Researcher: How does a nanobody grip a helical surface that is rich in acidic side chains yet also offers hydrophobic ones? Its charges need water or partners, while its greasy patches favor burial. The target is a YdhG-like domain-containing protein from Aliicoccus persicus.

Target sequence: MDINEYLDGYSETQQAFVQEIFDWISEKYPQLKQEVKWNQPMYTHEGTYIIAFSLSKAHMSVSPEFKGMDVFKDKIEAAGYTHSKMLFRIKYTDKVDYDLLSEMIEFNIEDKAGYTKFWRG

Starting nanobody: QVQLVESGGGLVQAGDSLRLACAASGITFSKYAMGWFRQAPGKEREYIARIFLLVDVGYYADSVKGRYTISRDNAKNTAYLQMNSLKPEDTANYYCAAARSILGLRNPSGPDYWGQGTQVTVSS

This is the structural model for those sequences.
């Protein structure tokens, strides 16, 4: 399943919201591979997980792994996003904090440099 | 208009500590990752340390890991490099650098702005 097939199951508003974010990631980080795994769109780098997304009716969930959640917890809260241990939520009506997304992505790229497993061990 | 001004360099003995400061003006400091590079006589400029713009996480070259600590104070528009256990091979001109992302601080071609440098000389 590619990204377009994944998005076809969602409303036009959800598709536009998510497509803008994904286009931005792909343009800014051409070294990342866009994939759909376990019914979740994600970005990987040299075979390792960087960041993933899932859509629900009211929000997009963002999953930068546990270490990403831990390091960025205070910035996630300051951006006004609700979160659990493993993900945070951007409502389709929220402002997207692209500086936060950039730093999460770049943190995982640097912290996992030379990493050989898909998940952090 | 953009200026990065290093200070705190000087002549010290092996084993001593120094703290370098980099005062920034003309940029929105909180929008930049900050880094330090150094250049010894006859050598190319090399990466030393980098710090993220939003979180207090520093990355270091292997040659200084465990001895140097990068930090930043966004209220003062200043980045710092604490250098401990200095060795004669640490003798170099030290440069502050700024880039829009941590990835732009991996090597000397990436920074958007550079300071003028401050000399650190470590005698044996």
């Amino acid at each position: 399943m590619d990204i377009n097939e994944y998005l076809d199951g969602y409303s036009e508003t959800q598709q536009a919201f998510v497509q803008e974010i994904f286009d931005w990631i792909s343009e800014k980080y051409p070294q990342l591979k866009q994939e759909v795994k376990w019914n979740q769109p994600m970005y990987t780098h040299e075979g390792t997980y960087i960041i993933a997304f899932s859509l629900s009716k009211a929000h997009m969930s963002v999953s930068p792994e546990f270490k990403g959640m831990d390091v960025f917890k205070d910035k996630i809260e300051a951006a006004g996003y609700t979160h659990s241990k493993m993900l945070f939520r951007i409502k389709y009506t929220d402002k997207v904090d692209y500086d936060l997304l950039s730093e999460m992505i770049e943190f995982n790229i640097e912290d996992k440099a030379g990493y050989t497993k898909f998940w952090r061990g | 208009q953009v200026q990065l001004v290093e200070s705190g360099g000087g002549l010290v003995q092996a084993g001593d500590s120094l703290r370098l400061a980099c005062a920034a003006s003309g940029i929105t400091f909180s929008k930049y990752a900050m880094g330090w590079f150094r250049q010894a006589p006859g050598k190319e400029r090399e990466y030393i340390a980098r710090i993220f713009l939003l979180v207090d996480v520093g990355y270091y070259a292997d040659s200084v890991k465990g001895r140097y600590t990068i930090s930043r104070d966004n209220a003062k528009n200043t980045a710092y490099l604490q250098m401990n256990s200095l060795k004669p091979e640490d003798t170099a001109n030290y440069y502050c650098a700024a880039a829009r992302s941590i990835l732009g601080l991996r090597n000397p071609s990436g920074p958007d702005y550079w300071g003028q440098g401050t000399q650190v000389t470590v005698s044996s």

Modeller: Every effect described here rests on how a modelled interface scores, so structures and outcomes alike are computed, not measured. Numbering runs sequentially along each chain, with no antibody scheme. Initially, the binder's CDR2 lies across the target's Val71, Phe72, Lys75, Glu103 and Phe107, while CDR3 meets Glu106 and Glu110. Each mutant is compared with the reference, meaning the best design so far.

Researcher: What does L54F+I102D do to the starting design?

Modeller: The binder's Leu54, in CDR2, packs against the target's Lys75 and Glu103 and makes backbone hydrogen bonds to both. Ile102, in CDR3, only grazes Glu106 and Glu110. The mutant scores far below the reference and has no reliable pose. The ring may be too bulky, or the aspartate may repel the glutamates; the two effects cannot be separated here.

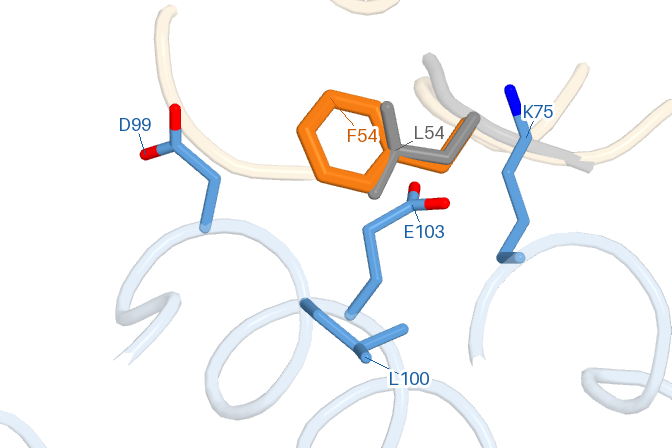
L54F near Lys75, Asp99, Leu100 and Glu103, with the old side chain gray, the new one orange and target residues blue. Only one of the repeated predictions is pictured each time, with dashes for its possible hydrogen bonds; the text follows the consensus of the predictions, so the two can differ.

Researcher: And Y59T+S101V?

Modeller: Tyr59 in CDR2 rests on the target's Glu110 and Asp111 and hydrogen-bonds to the Asp111 backbone, while Ser101 in CDR3 brushes Glu106. This pair scores below the reference, and its placement is uncertain. Threonine probably cannot cover what the ring covers, though the valine could also be responsible.

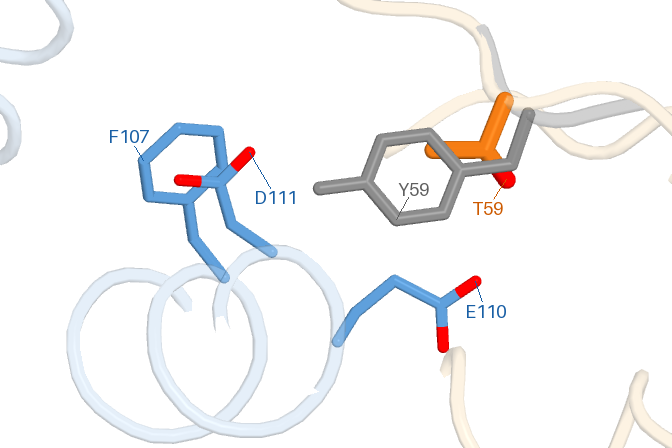
Y59T beside the target's Phe107, Glu110 and Asp111.

Researcher: What about F52L?

Modeller: The binder's Phe52, in CDR2, lies against the target's Glu103, Glu106 and Phe107. The mutant scores about level with the reference. Leucine keeps Glu103 and Phe107 but lets go of Glu106, and the hydrogen bonds from Leu54 to Lys75 and from Tyr59 to Asp111 disappear. A smaller hydrophobic group apparently suffices. The reference stays unchanged.

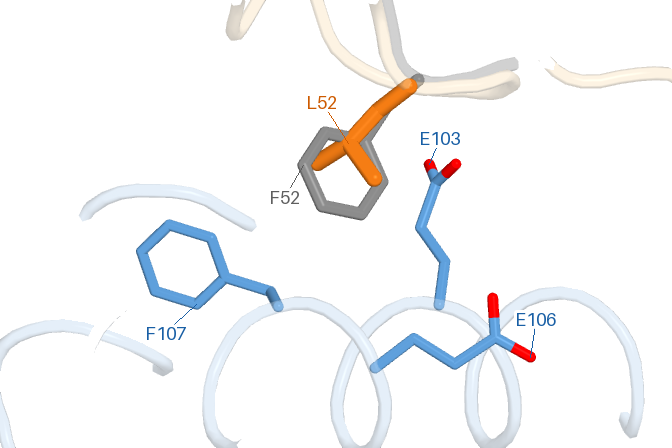
F52L with the target's Glu103, Glu106 and Phe107.

Researcher: How does V55Q+V57L fare?

Modeller: Both valines belong to CDR2, with Val55 touching the target's Val71 and Phe72, and Val57 touching Phe107. The result scores far below the reference, with no dependable pose. Compact side chains may suit this hydrophobic patch better than a polar amide or a longer leucine, but neither edit is isolated.

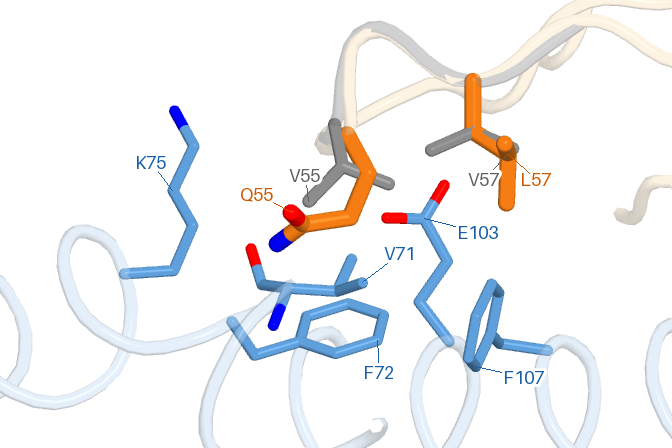
V55Q+V57L overlaid on the reference pose, near the target's Val71, Phe72, Lys75, Glu103 and Phe107.

Researcher: Suppose the edit is L54I.

Modeller: That replaces the leucine lying on the target's Lys75 and Glu103 with its isomer. The score is essentially unchanged. Isoleucine preserves the packing and both backbone hydrogen bonds, and also reaches Asp99. Similar size and chemistry probably make the two interchangeable here, and the reference keeps leucine.

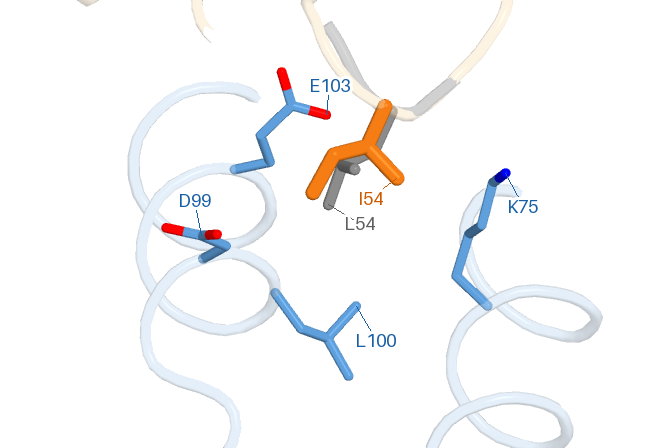
L54I among the target's Lys75, Asp99, Leu100 and Glu103.

Researcher: What happens with R106N?

Modeller: The binder's Arg106, in CDR3, forms a salt bridge with the target's Glu110. The mutant scores on a par with the reference and is not adopted. Asparagine hardly reaches Glu110, so this bridge seems dispensable, perhaps because the binder's Arg50 pairs with the same carboxylate.

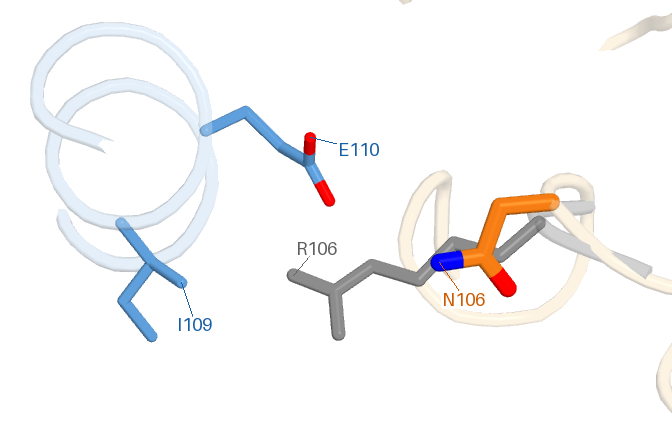
R106N near the target's Ile109 and Glu110.

Researcher: And F52L+L54F together?

Modeller: Phe52 covers the target's Glu103, Glu106 and Phe107, and Leu54 sits on Lys75 and Glu103. Together the edits score far below the reference, leaving no trustworthy pose. Since F52L alone is neutral, suspicion falls on Phe54, by itself or in combination. Both mutants carrying it fare badly, which suggests that a ring fits poorly there.

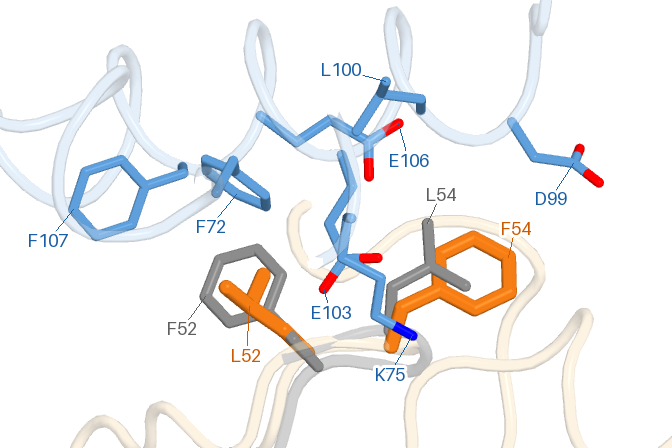
F52L+L54F with the target's Phe72, Lys75, Asp99, Leu100, Glu103, Glu106 and Phe107.

Researcher: What does R50I change?

Modeller: It removes the CDR2 arginine that makes the other salt bridge to the target's Glu110. The mutant scores much the same as the reference. Isoleucine has little contact with Glu110, the binder's Leu103 loses its packing there, and Tyr59 loses its hydrogen bond to Asp111. Arg106 now packs against Glu110, so each arginine may cover for the other. Arg50 stays.

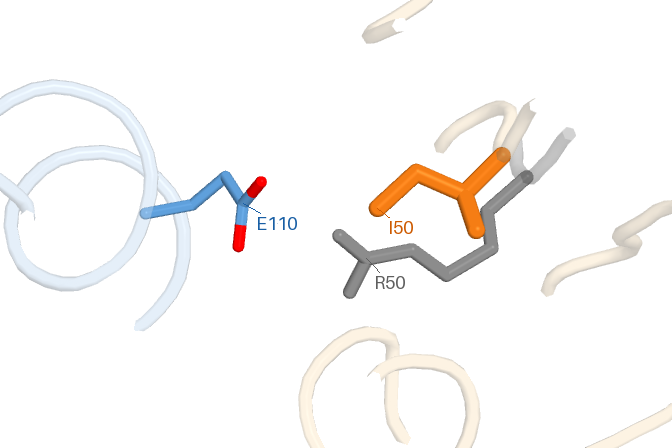
R50I facing the target's Glu110.

Researcher: How about F52L+Y59F?

Modeller: Phe52 contacts the target's Glu103, Glu106 and Phe107, while Tyr59 lies over Glu110 and Asp111 and hydrogen-bonds to the latter's backbone. This mutant scores far above the reference and takes its place. Leu52 retains Glu103 and Phe107. Phe59 gives up the hydrogen bond but adds Phe107 to its packing, and Leu54 loses its backbone bond to Lys75. With F52L neutral alone, the gain seems to need Y59F, possibly working with the leucine. Dropping the hydroxyl may let the ring settle against a nonpolar neighbor.

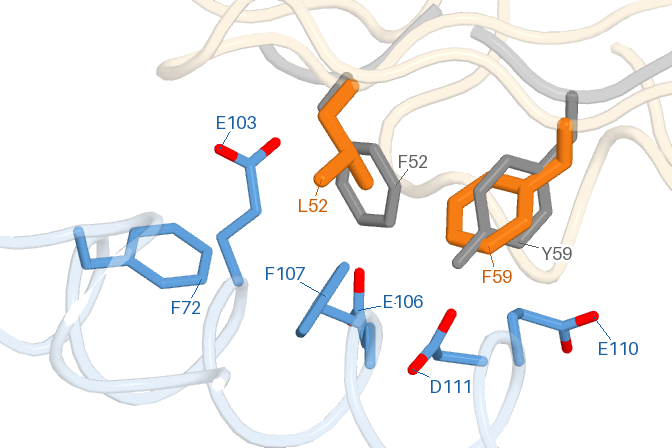
F52L+Y59F with the target's Phe72, Glu103, Glu106, Phe107, Glu110 and Asp111.

Researcher: On that background, what does L54R do?

Modeller: Leu54 now packs against the target's Asp99 and Glu103, with a backbone hydrogen bond to Glu103. Arginine scores far below the reference. Yet it forms a salt bridge with Glu103 and restores the backbone bond to Lys75, and the binder's Ser101 gains a hydrogen bond to Glu106. Val55 shifts from Val71 to Lys75. These contacts do not readily explain the drop, though a long, charged group may be costly to accommodate beside Lys75.

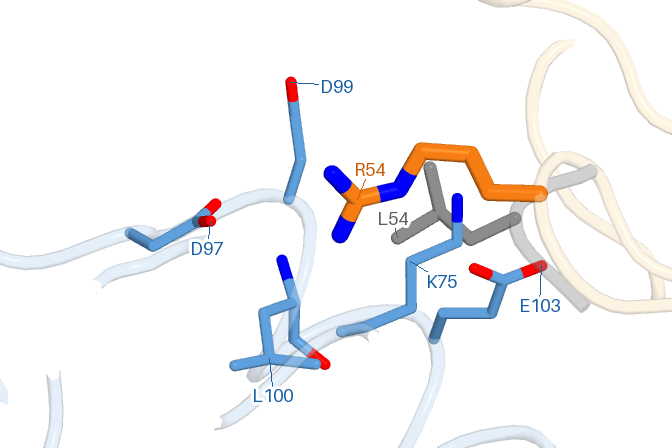
L54R near the target's Lys75, Asp97, Asp99, Leu100 and Glu103.

Researcher: What about L103F?

Modeller: The binder's Leu103, in CDR3, touches the target's Tyr29, Glu106 and Glu110 in the current reference. Phenylalanine scores above it, and the edit is carried forward. The ring keeps all those partners and adds Ile109, probably because its broad face spans more of the surface between the Tyr29 loop and the helix.

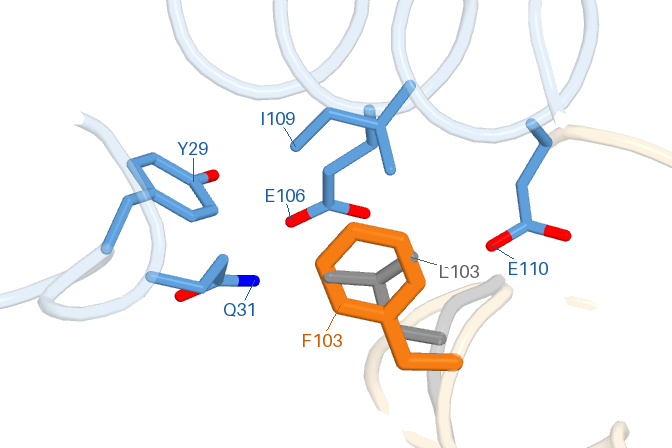
L103F with the target's Tyr29, Gln31, Glu106, Ile109 and Glu110.

Researcher: And F103I at that same position?

Modeller: It replaces the ring lying on the target's Tyr29, Glu106, Ile109 and Glu110. The mutant scores below the reference. Isoleucine holds on to Glu106 alone, which suggests that hydrophobicity is not enough without the right reach and shape.

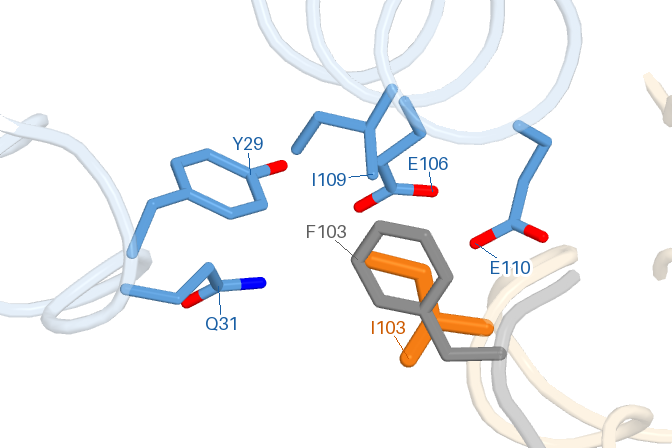
F103I beside the target's Tyr29, Gln31, Glu106, Ile109 and Glu110.

Researcher: What does the reversal L52F do?

Modeller: Leu52 currently packs on the target's Glu103 and Phe107. Restoring phenylalanine scores below the reference, even though it recovers the Glu106 contact and Leu54's backbone bond to Lys75. The contacts alone do not account for this. Leucine is neutral in the starting design but preferred here, perhaps because it leaves more room for the binder's Phe59 and Phe103.

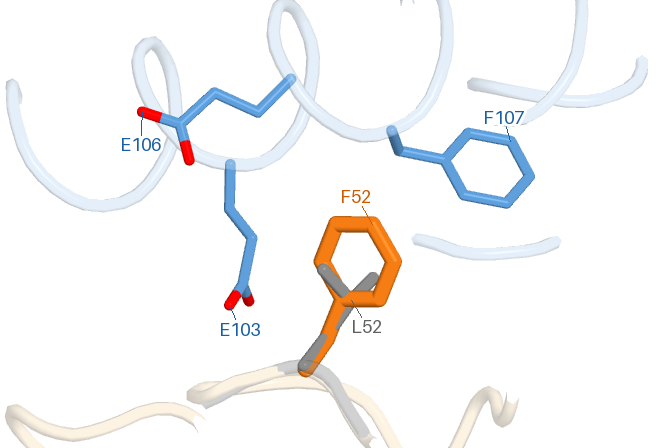
L52F with the target's Glu103, Glu106 and Phe107.

Researcher: How does L54R+S101K fare?

Modeller: Leu54 rests on the target's Asp99 and Glu103, with its backbone bonded to Glu103, and Ser101 just skims Glu106. The pair scores far below the reference, and the model cannot place it confidently. L54R alone is already very damaging on an earlier reference, so little can be inferred about the lysine, except that it brings no rescue.

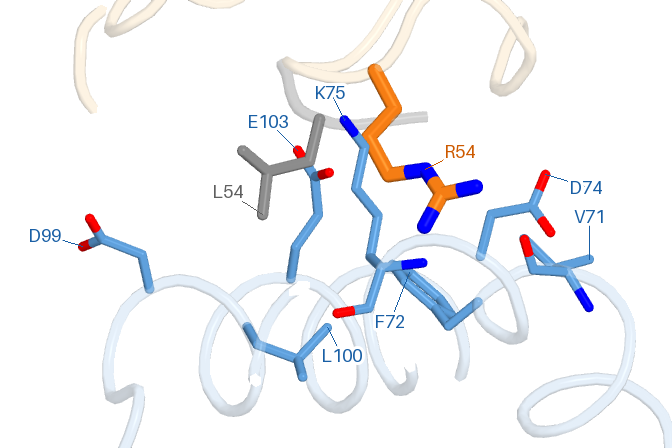
L54R overlaid on the reference pose, near the target's Val71, Phe72, Asp74, Lys75, Asp99, Leu100 and Glu103.

Researcher: What happens with L53A+L54I?

Modeller: Both CDR2 leucines pack against the target's Glu103 and bond to it through their backbones, and Leu54 also touches Asp99. The mutant scores above the reference and replaces it. Ala53 gives up the packing but keeps the hydrogen bond. Ile54 keeps its bond too, and packs on Lys75, Leu100 and Glu103. In CDR3, Ile102 gains a backbone hydrogen bond to Glu106. Trimming position 53 may let the loops seat more closely, but neither edit is tested alone on this background.

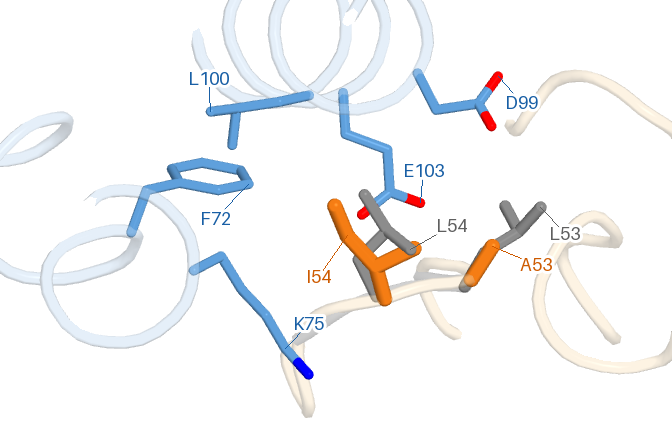
L53A+L54I with the target's Phe72, Lys75, Asp99, Leu100 and Glu103.

Researcher: And I102G?

Modeller: The binder's Ile102 now packs against the target's Glu106 as well as bonding to it through the backbone. With glycine, the design scores far below the reference. The hydrogen bond survives and the binder's Arg100 gains a salt bridge with Asp99, but the packing at position 102 is gone and Phe103 loses Glu110. The isoleucine probably both covers the target and steadies CDR3, which glycine would leave more flexible.

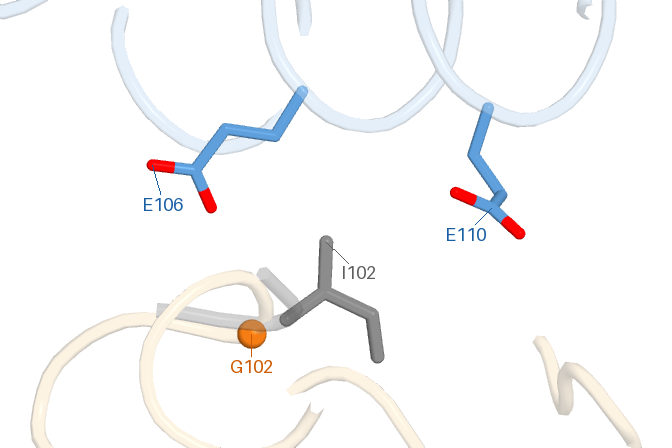
I102G near the target's Glu106 and Glu110.

Researcher: What does F103V do?

Modeller: The binder's Phe103 spans the target's Tyr29, Glu106, Ile109 and Glu110. Valine scores far below the reference. It makes only a glancing contact with Glu110, and Ile102 loses its backbone bond to Glu106. Like isoleucine, this beta-branched residue seems unable to reach across the patch.

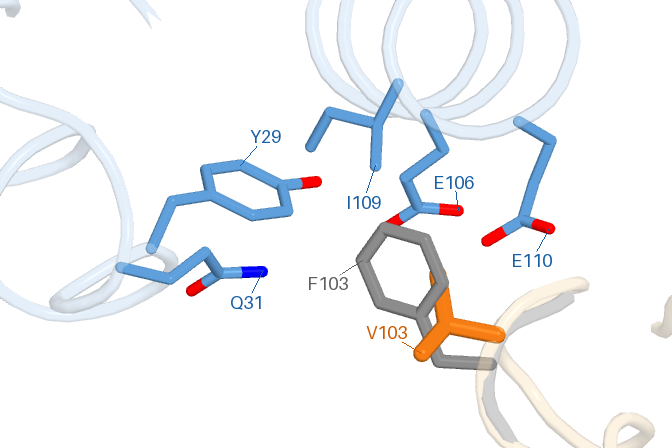
F103V with the target's Tyr29, Gln31, Glu106, Ile109 and Glu110.

Researcher: Which design comes out best overall?

Modeller: The one carrying F52L+L53A+L54I+Y59F+L103F. It scores far above the starting nanobody, and its interface is predicted with confidence.

Final sequence: QVQLVESGGGLVQAGDSLRLACAASGITFSKYAMGWFRQAPGKEREYIARILAIVDVGFYADSVKGRYTISRDNAKNTAYLQMNSLKPEDTANYYCAAARSIFGLRNPSGPDYWGQGTQVTVSS

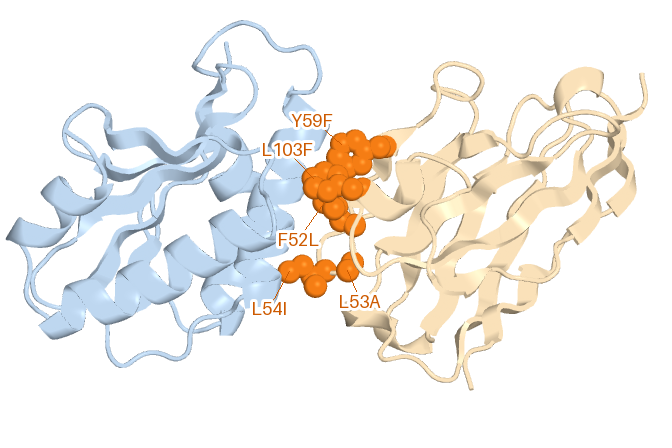
The whole final complex, with the target pale blue, the binder pale orange and side chains that differ from the start as orange spheres.

Researcher: So what does this target want from a binder?

Modeller: Despite its acidity, the predictions favor well-fitted hydrophobic side chains, supported by backbone hydrogen bonds to the target's Glu103 and Glu106. In the binder's CDR2, they favor leucine at 52 against Phe107, phenylalanine at 59 over Glu110 and Asp111, and alanine at 53 paired with isoleucine at 54. Val55 and Val57 cover the target's Val71, Phe72 and Phe107, although they are only tested together. In CDR3, the predictions favor keeping Ile102 on Glu106 and placing phenylalanine at 103 to reach Tyr29 and Ile109.

The binder's Lys31 pairs with Asp99, and Arg50 and Arg106 with Glu110, but either arginine can be replaced in the starting design with little computed effect. The predictions disfavor arginine and probably phenylalanine at binder position 54, glycine at 102, and isoleucine or valine at 103. An extra salt bridge here is no assurance of stronger predicted binding.